Biochemist: The target is a bacterial integron gene cassette protein, and the binder is a 66-residue miniprotein.

Target sequence: MDQTATIITAVSTPEYKKIVIETLQGLRYTADLACFESVYCFPKNFAEWQKVSIDSDSLALIWSSRFEVHGDQVIALSMKKEALSFQNQSASCS

Starting binder: SPPEEEVDVTVEVEELDEVDGLKRYAITITITLKNGGQKTLRFYGRVKEEQLLKFIELMIQILLSQ

Predicted complex (target, then binder):
């Protein structure tokens, strides 16, 4: 388990459903959350999207009692590779 | 049944609370690679109960794409 807890120190919202975070180590991660449109109840527009805060334990981003995103999700999404899977699988569900 | 997959995926889910029909889940996804290595992601999310499996499926796909 690679569980160095990621402490979020800054957040910005460059576009609707997109996030940039900075971590305690000074690393910056950018993620596009639009792929979760079918499962998340996003804030309704860009103005509401900009009203994000960092949770009290600095592990998550909070917009409201109805919407939050965990920092490790942002990092995982930011590190997603489009490239080469050597798994050689034809996944029928995508 | 014998698995055909080259990886194993284990998911643990804990329901934490609920607001306005949206449940907050603590989710741990562990992917065991064919070489014995593991990737683990623990995260939180708020989704409707009927969207939980799709939410997890999307996160698994993201982890597998790394």
């Amino acid at each position: 388990m690679d569980q160095t807890a990621t402490i979020i120190t800054a957040v910005s919202t460059p576009e609707y459903k997109k996030i940039v975070i900075e971590t305690l180590q000074g690393l910056r991660y950018t993620a596009d959350l639009a792929c979760f449109e079918s499962v998340y109840c996003f804030p309704k527009n860009f103005a509401e999207w900009q009203k994000v805060s960092i949770d009290s334990d600095s592990l998550a981003l909070i917009w409201s009692s109805r919407f939050e995103v965990h920092g490790d999700q942002v990092i995982a999404l930011s590190m997603k590779k489009e490239a080469l899977s050597f798994q050689n699988q034809s996944a029928s569900c995508s | 049944s014998p698995p055909e997959e080259e990886v194993d995926v284990t998911v643990e889910v804990e329901e934490l609370d609920e607001v306005d029909g949206l449940k907050r889940y603590a989710i741990t996804i562990t992917i065991t690679l064919k070489n014995g290595g593991q990737k683990t992601l623990r995260f939180y999310g708020r989704v409707k109960e009927e969207q939980l499996l799709k939410f997890i499926e999307l996160m698994i796909q993201i982890l597998l794409s790394q």

What does the site look like?

Structural biologist: The target offers a hydrophobic patch, including F36, V39, Y40, A76 and L77, beside a more polar stretch from S65 to Q73. The binder lays its second helix on the patch, while its strands and a loop meet the polar stretch. Every structure and outcome here reflects how a prediction model sees the interface, and none was measured in a lab.

Biochemist: What happens with L22K and R46K in the binder?

Structural biologist: Predicted affinity falls sharply. Binder L22 rests against target C41 and R66, while binder R46 lies along R66 and hydrogen-bonds to the backbone of target S65. The mutant cannot be placed reliably, so its contacts are unknown. Lysine at 22 may be repelled by R66, and lysine at 46 keeps the charge but lacks arginine's flat, hydrogen-bonding head. The starting sequence remains the working design.

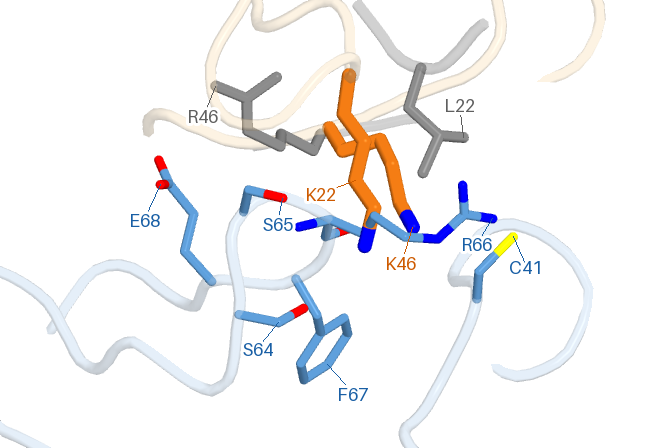
R46K and L22K overlaid on the earlier pose near target C41, S65 and R66, with old side chains gray, new ones orange and target residues blue. The close-ups each come from a single predicted structure, whose polar contacts are dashed; only those that persist from model to model count as bonds in the text.

Biochemist: What about V7K with F55D?

Structural biologist: That pair is expected to hurt badly. Binder V7 has no stable contact with the target, but F55, on the helix, sits among target F36, V39 and Y40. No dependable complex emerges. Burying aspartate's charge in that patch is a likely cost, though V7K could also disturb the binder's first strand.

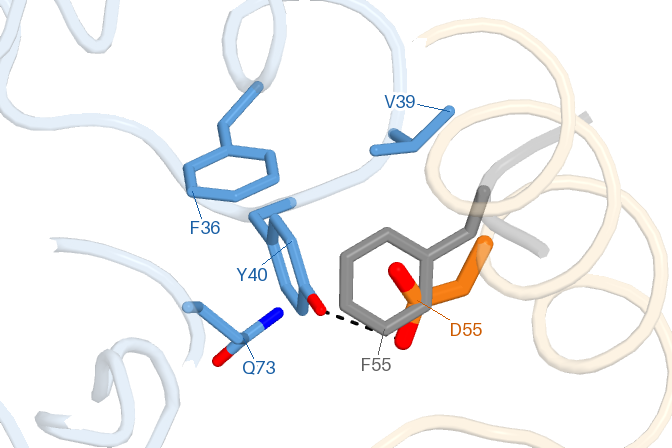
F55D beside target F36, V39, Y40 and Q73.

Biochemist: And I62A with L63V?

Structural biologist: Predicted affinity is essentially unchanged. Binder I62 reaches target F36, A76 and L77, whereas alanine reaches only L77. Position 63 just grazes target A76 either way. A backbone hydrogen bond to target K81 disappears, but binder L41 and M59 pick up target A76 and L77, respectively, which may compensate. Neither mutation is kept.

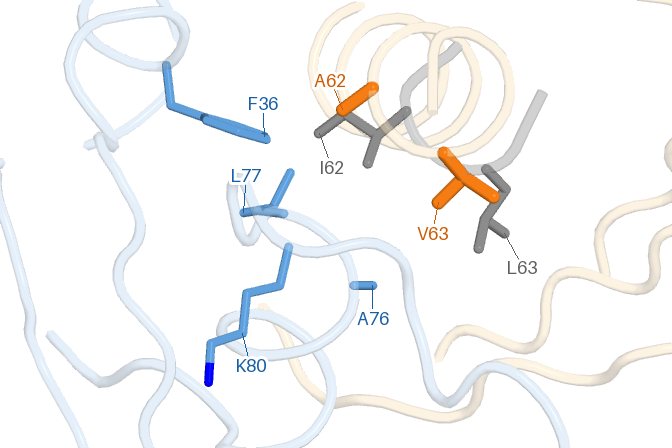
I62A and L63V with target F36, A76, L77 and K80.

Biochemist: How do Q51W and L58F fare?

Structural biologist: There is a large fall in predicted affinity. Binder Q51 touches target V39; tryptophan adds S38 and F86, with a hydrogen bond to the S38 backbone. At binder 58, phenylalanine keeps target F36 but trades V39 for L77 and F86. Further along the helix, however, M59 loses target F36 and Q73, and I62 loses F36. The bigger rings may make their contacts at the expense of the helix's overall fit.

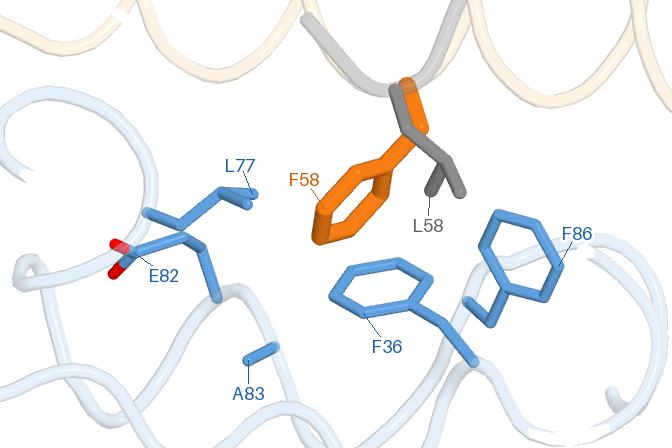
L58F near target F36, L77 and F86, with the old binder overlaid on the new pose.

Biochemist: What do Q51N and F55Y do?

Structural biologist: Predicted affinity rises, and this mutant becomes the working design. The shorter N51 still touches target V39. Binder Y55 keeps phenylalanine's contacts with target F36, V39 and Y40 and adds hydrogen bonds to Y40 and Q73, so its hydroxyl seems to suit the patch's polar rim. Binder K54 also gains a hydrogen bond to target S38, while a backbone bond to target K81 is lost. Either mutation could be responsible for the gain.

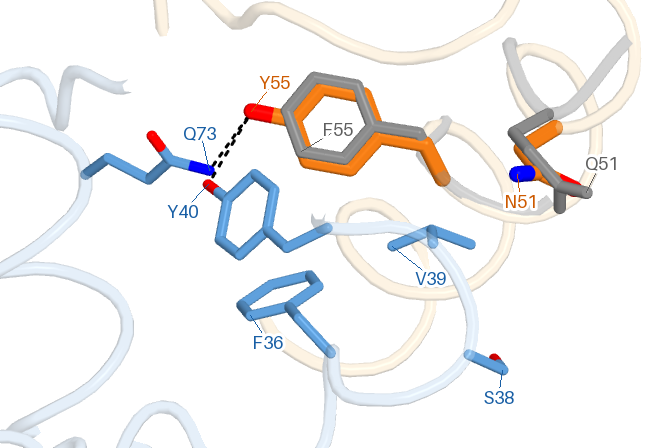
F55Y and Q51N with target F36, S38, V39, Y40 and Q73.

Biochemist: What about L41R and F43L, on the third strand?

Structural biologist: They are expected to hurt severely. Binder L41 lies against target D72, and F43 against H70 and Q73. Arginine might seem a natural partner for D72, but the mutant has no trustworthy placement. Perhaps leucine cannot replace the ring's broad surface, or arginine fits poorly.

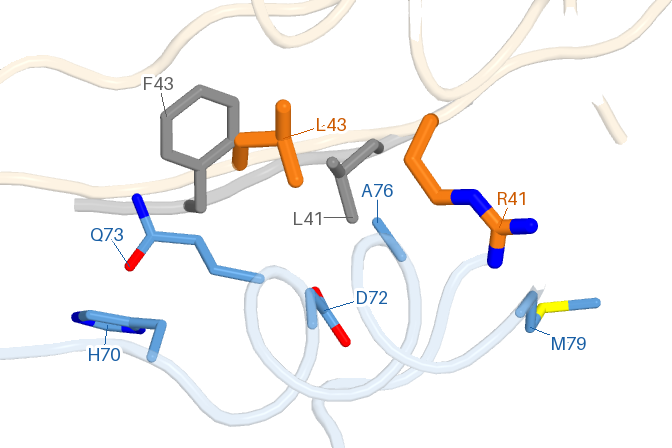
F43L and L41R near target H70, D72 and Q73.

Biochemist: And R46E with V47Y?

Structural biologist: Predicted affinity falls steeply. In the working design, R46 meets target S65 and R66, and V47 nestles against target V39 and Y40. The new contacts are uncertain, but glutamate cannot donate arginine's hydrogen bond to the backbone, and tyrosine may be too large for valine's space.

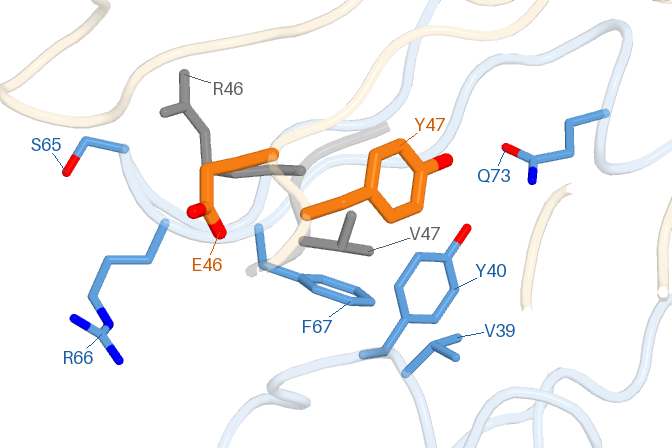
R46E and V47Y overlaid on the earlier pose near target V39, Y40, S65 and R66.

Biochemist: How does L22Y with N51V compare?

Structural biologist: This pair is expected to hurt. Binder L22 touches target C41 and R66, but tyrosine retains only R66. Valine at 51 keeps asparagine's contact with target V39. The binder's far end also loses contacts with target M79 and K80. A poorer fit at 22 is plausible, though not isolated.

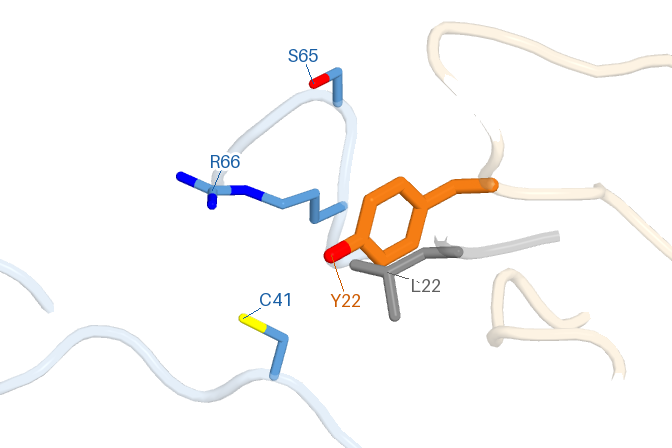
L22Y beside target C41, S65 and R66.

Biochemist: What comes of Y55L and Q61D?

Structural biologist: They are expected to help, and both enter the working design. Binder L55 keeps target V39 and Y40 but gives up F36 and tyrosine's hydrogen bonds. Position 61 has no lasting target contact before or after. Binder S65 gains contact with target K80, while binder K54 loses target S38. These contacts don't explain the improvement, but they suggest that tyrosine's hydrogen bonds are dispensable.

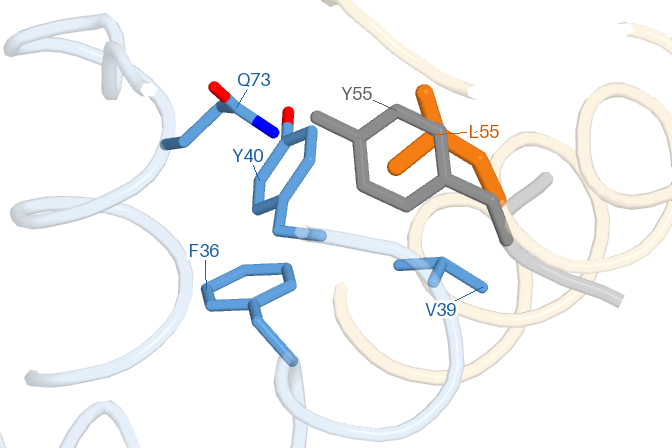
Y55L with target F36, V39, Y40 and Q73.

Biochemist: What about R24F together with V47Y?

Structural biologist: Predicted affinity falls a long way. Binder R24 forms a salt bridge with target E68, which phenylalanine cannot make, and tyrosine again replaces the compact valine against target V39 and Y40. The model finds no convincing arrangement. Both mutants carrying V47Y fare badly, which hints at crowding, though each has another plausible cause.

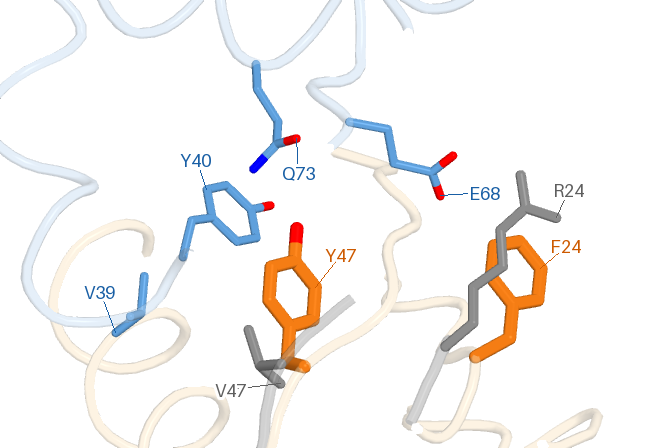
V47Y and R24F overlaid on the earlier pose near target V39, Y40 and E68.

Biochemist: And R46E paired with L63W?

Structural biologist: That is expected to hurt greatly. Binder L63 only brushes target A76, whereas R46 hydrogen-bonds to the target's S65 backbone. The mutant's position is unresolved. Tryptophan's bulk may contribute, but glutamate again appears a poor substitute, even with the target's positive R66 nearby.

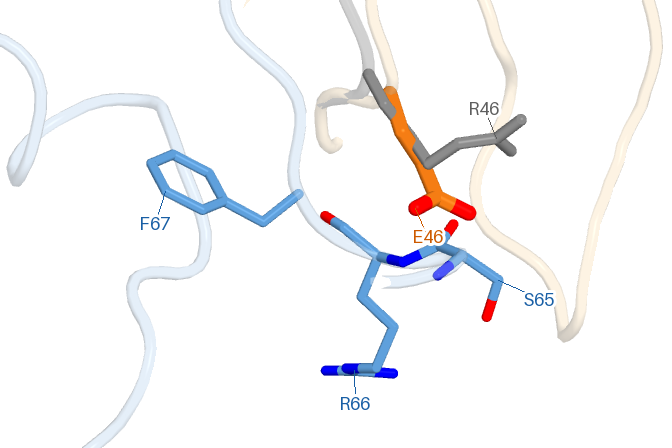
R46E overlaid on the earlier pose beside target S65, R66 and F67.

Biochemist: What happens with F43Q and Q66P?

Structural biologist: Predicted affinity falls heavily. Glutamine at binder 43 hydrogen-bonds to target Q73 but loses the ring's contact with H70. The binder's terminal Q66 touches target M79 and hydrogen-bonds to the A76 backbone; proline holds neither. Binder M59 also loses target F36 and Q73. A new salt bridge from binder D61 to target K80 apparently cannot offset the lost packing.

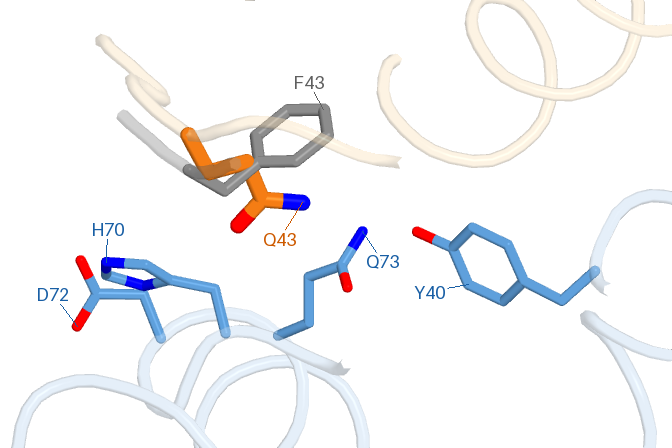
F43Q with target Y40, H70, D72 and Q73.

Biochemist: How about D20Q and Q66V?

Structural biologist: Here predicted affinity falls. Binder D20, in a loop, forms a salt bridge with target R66, which neutral glutamine hardly reaches. Valine at the binder's end lies against target M79 and K80 but lacks the hydrogen bond to A76. Either lost polar interaction could account for the decline.

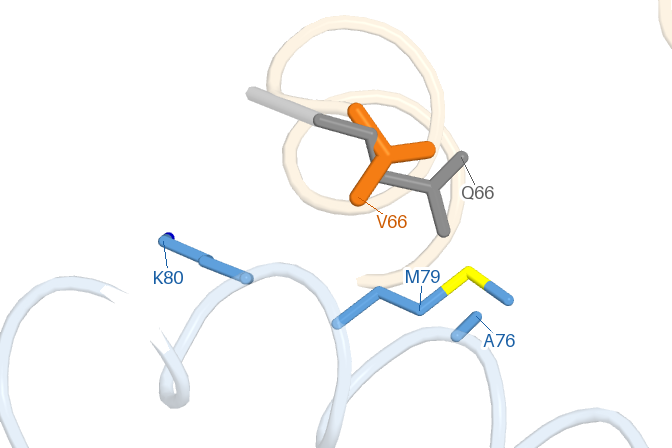
Q66V near target A76, M79 and K80.

Biochemist: What do L55I and L58F do?

Structural biologist: They are expected to hurt a great deal. Binder L55 sits against target V39 and Y40, and L58 against C35 and F36; the mutant yields no reliable binding geometry. Isoleucine branches close to the backbone and may sit awkwardly in the helix. L58F also featured in an earlier large decline, making that ring a suspect.

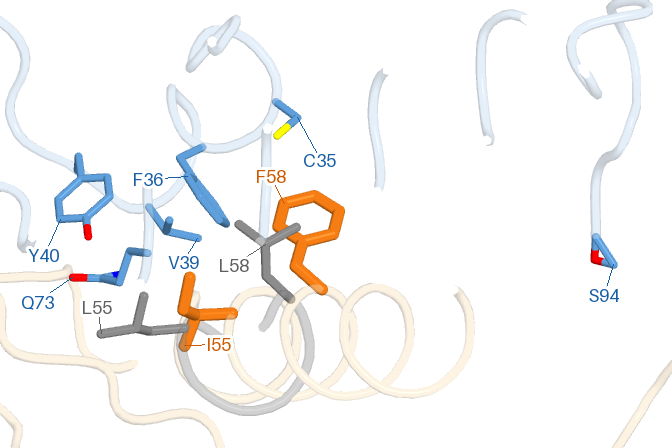
L58F and L55I with target C35, F36, V39 and Y40.

Biochemist: And Y44F with E57L?

Structural biologist: Predicted affinity rises, so the working design takes both. Binder Y44 only skims target Y40, E68, H70 and Q73, whereas phenylalanine settles against A60, E68 and H70. Removing the hydroxyl may let the ring sit closer without burying a polar group. Binder 57 makes no consistent target contact in either form, though leucine could contribute through the helix itself.

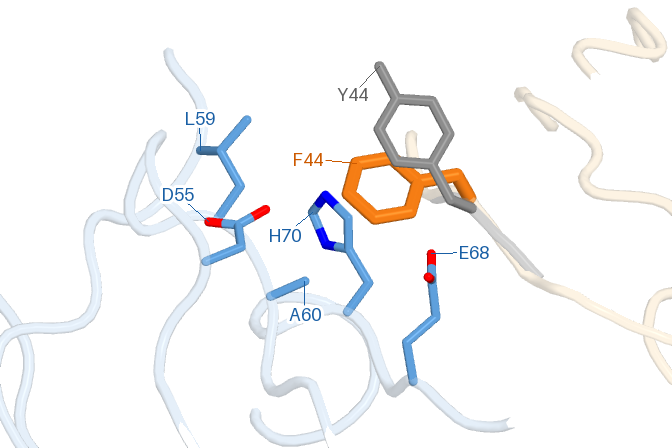
Y44F near target A60, E68 and H70.

Biochemist: What about R42E and R46H?

Structural biologist: The result is a steep fall in predicted affinity. Binder R42 lightly touches target H70 and D72, so glutamate might be repelled by D72. Histidine at 46 is probably too short to reproduce arginine's bond to the target's S65 backbone. Both ideas are tentative, since the mutant cannot be positioned with confidence.

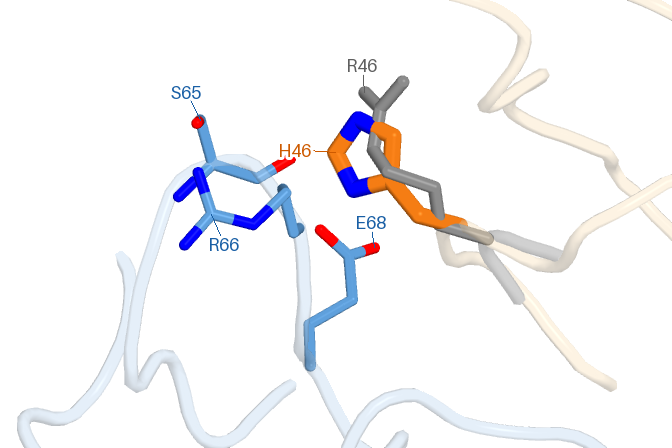
R46H overlaid on the earlier pose near target S65, R66 and E68.

Biochemist: How do F44Q and L55W fare?

Structural biologist: Together they are expected to hurt. Glutamine at binder 44 gives up the ring's packing against target A60, E68 and H70, leaving only glancing contacts. Binder W55 keeps target V39 and Y40 and adds a hydrogen bond to Y40. The lost ring looks the likelier cause, although tryptophan's size may matter too.

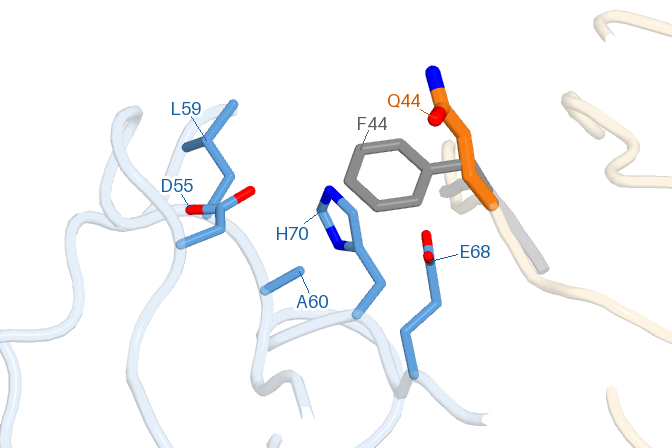
F44Q beside target A60, E68 and H70.

Biochemist: Which design comes out best overall?

Structural biologist: The one carrying Y44F, Q51N, F55L, E57L and Q61D relative to the start. Its predicted affinity is far higher, and its interface is modelled with confidence.

Final binder: SPPEEEVDVTVEVEELDEVDGLKRYAITITITLKNGGQKTLRFFGRVKEENLLKLILLMIDILLSQ

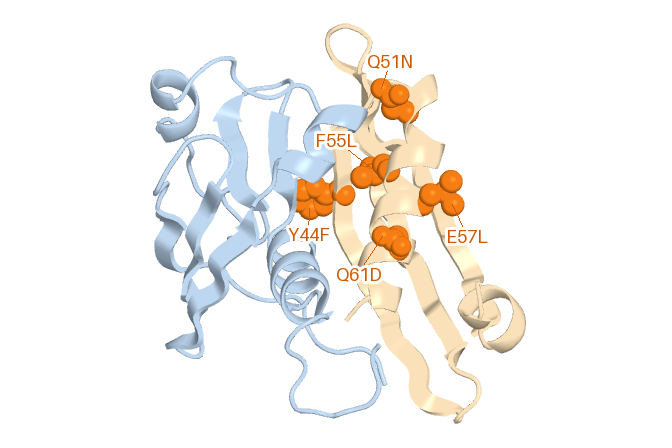
The whole final complex, with the target pale blue, the binder pale orange and side chains that differ from the start as orange spheres.

Biochemist: So what does this target want from a binder?

Structural biologist: The predictions favor moderately sized hydrophobic side chains over the target's F36, V39 and Y40 patch: binder V47, L55, L58 and M59. Position 55 also accommodates phenylalanine or tyrosine, and 62 and 63 tolerate shrinking together. Beside target H70, they favor phenylalanines at binder 43 and 44, with leucines at 22 and 41 against target C41 and D72.

Around that packing, they favor specific polar partners: binder D20 for target R66, binder R24 for target E68, and binder R46 and Q66 for the target backbone at S65 and A76.

Because the mutations come in pairs, individual blame is uncertain. Still, the predictions argue against replacing binder R46, even with lysine, removing the salt bridges, putting large rings at 47 or 58, placing aspartate at 55, or exchanging the rings at 43 and 44 for glutamine.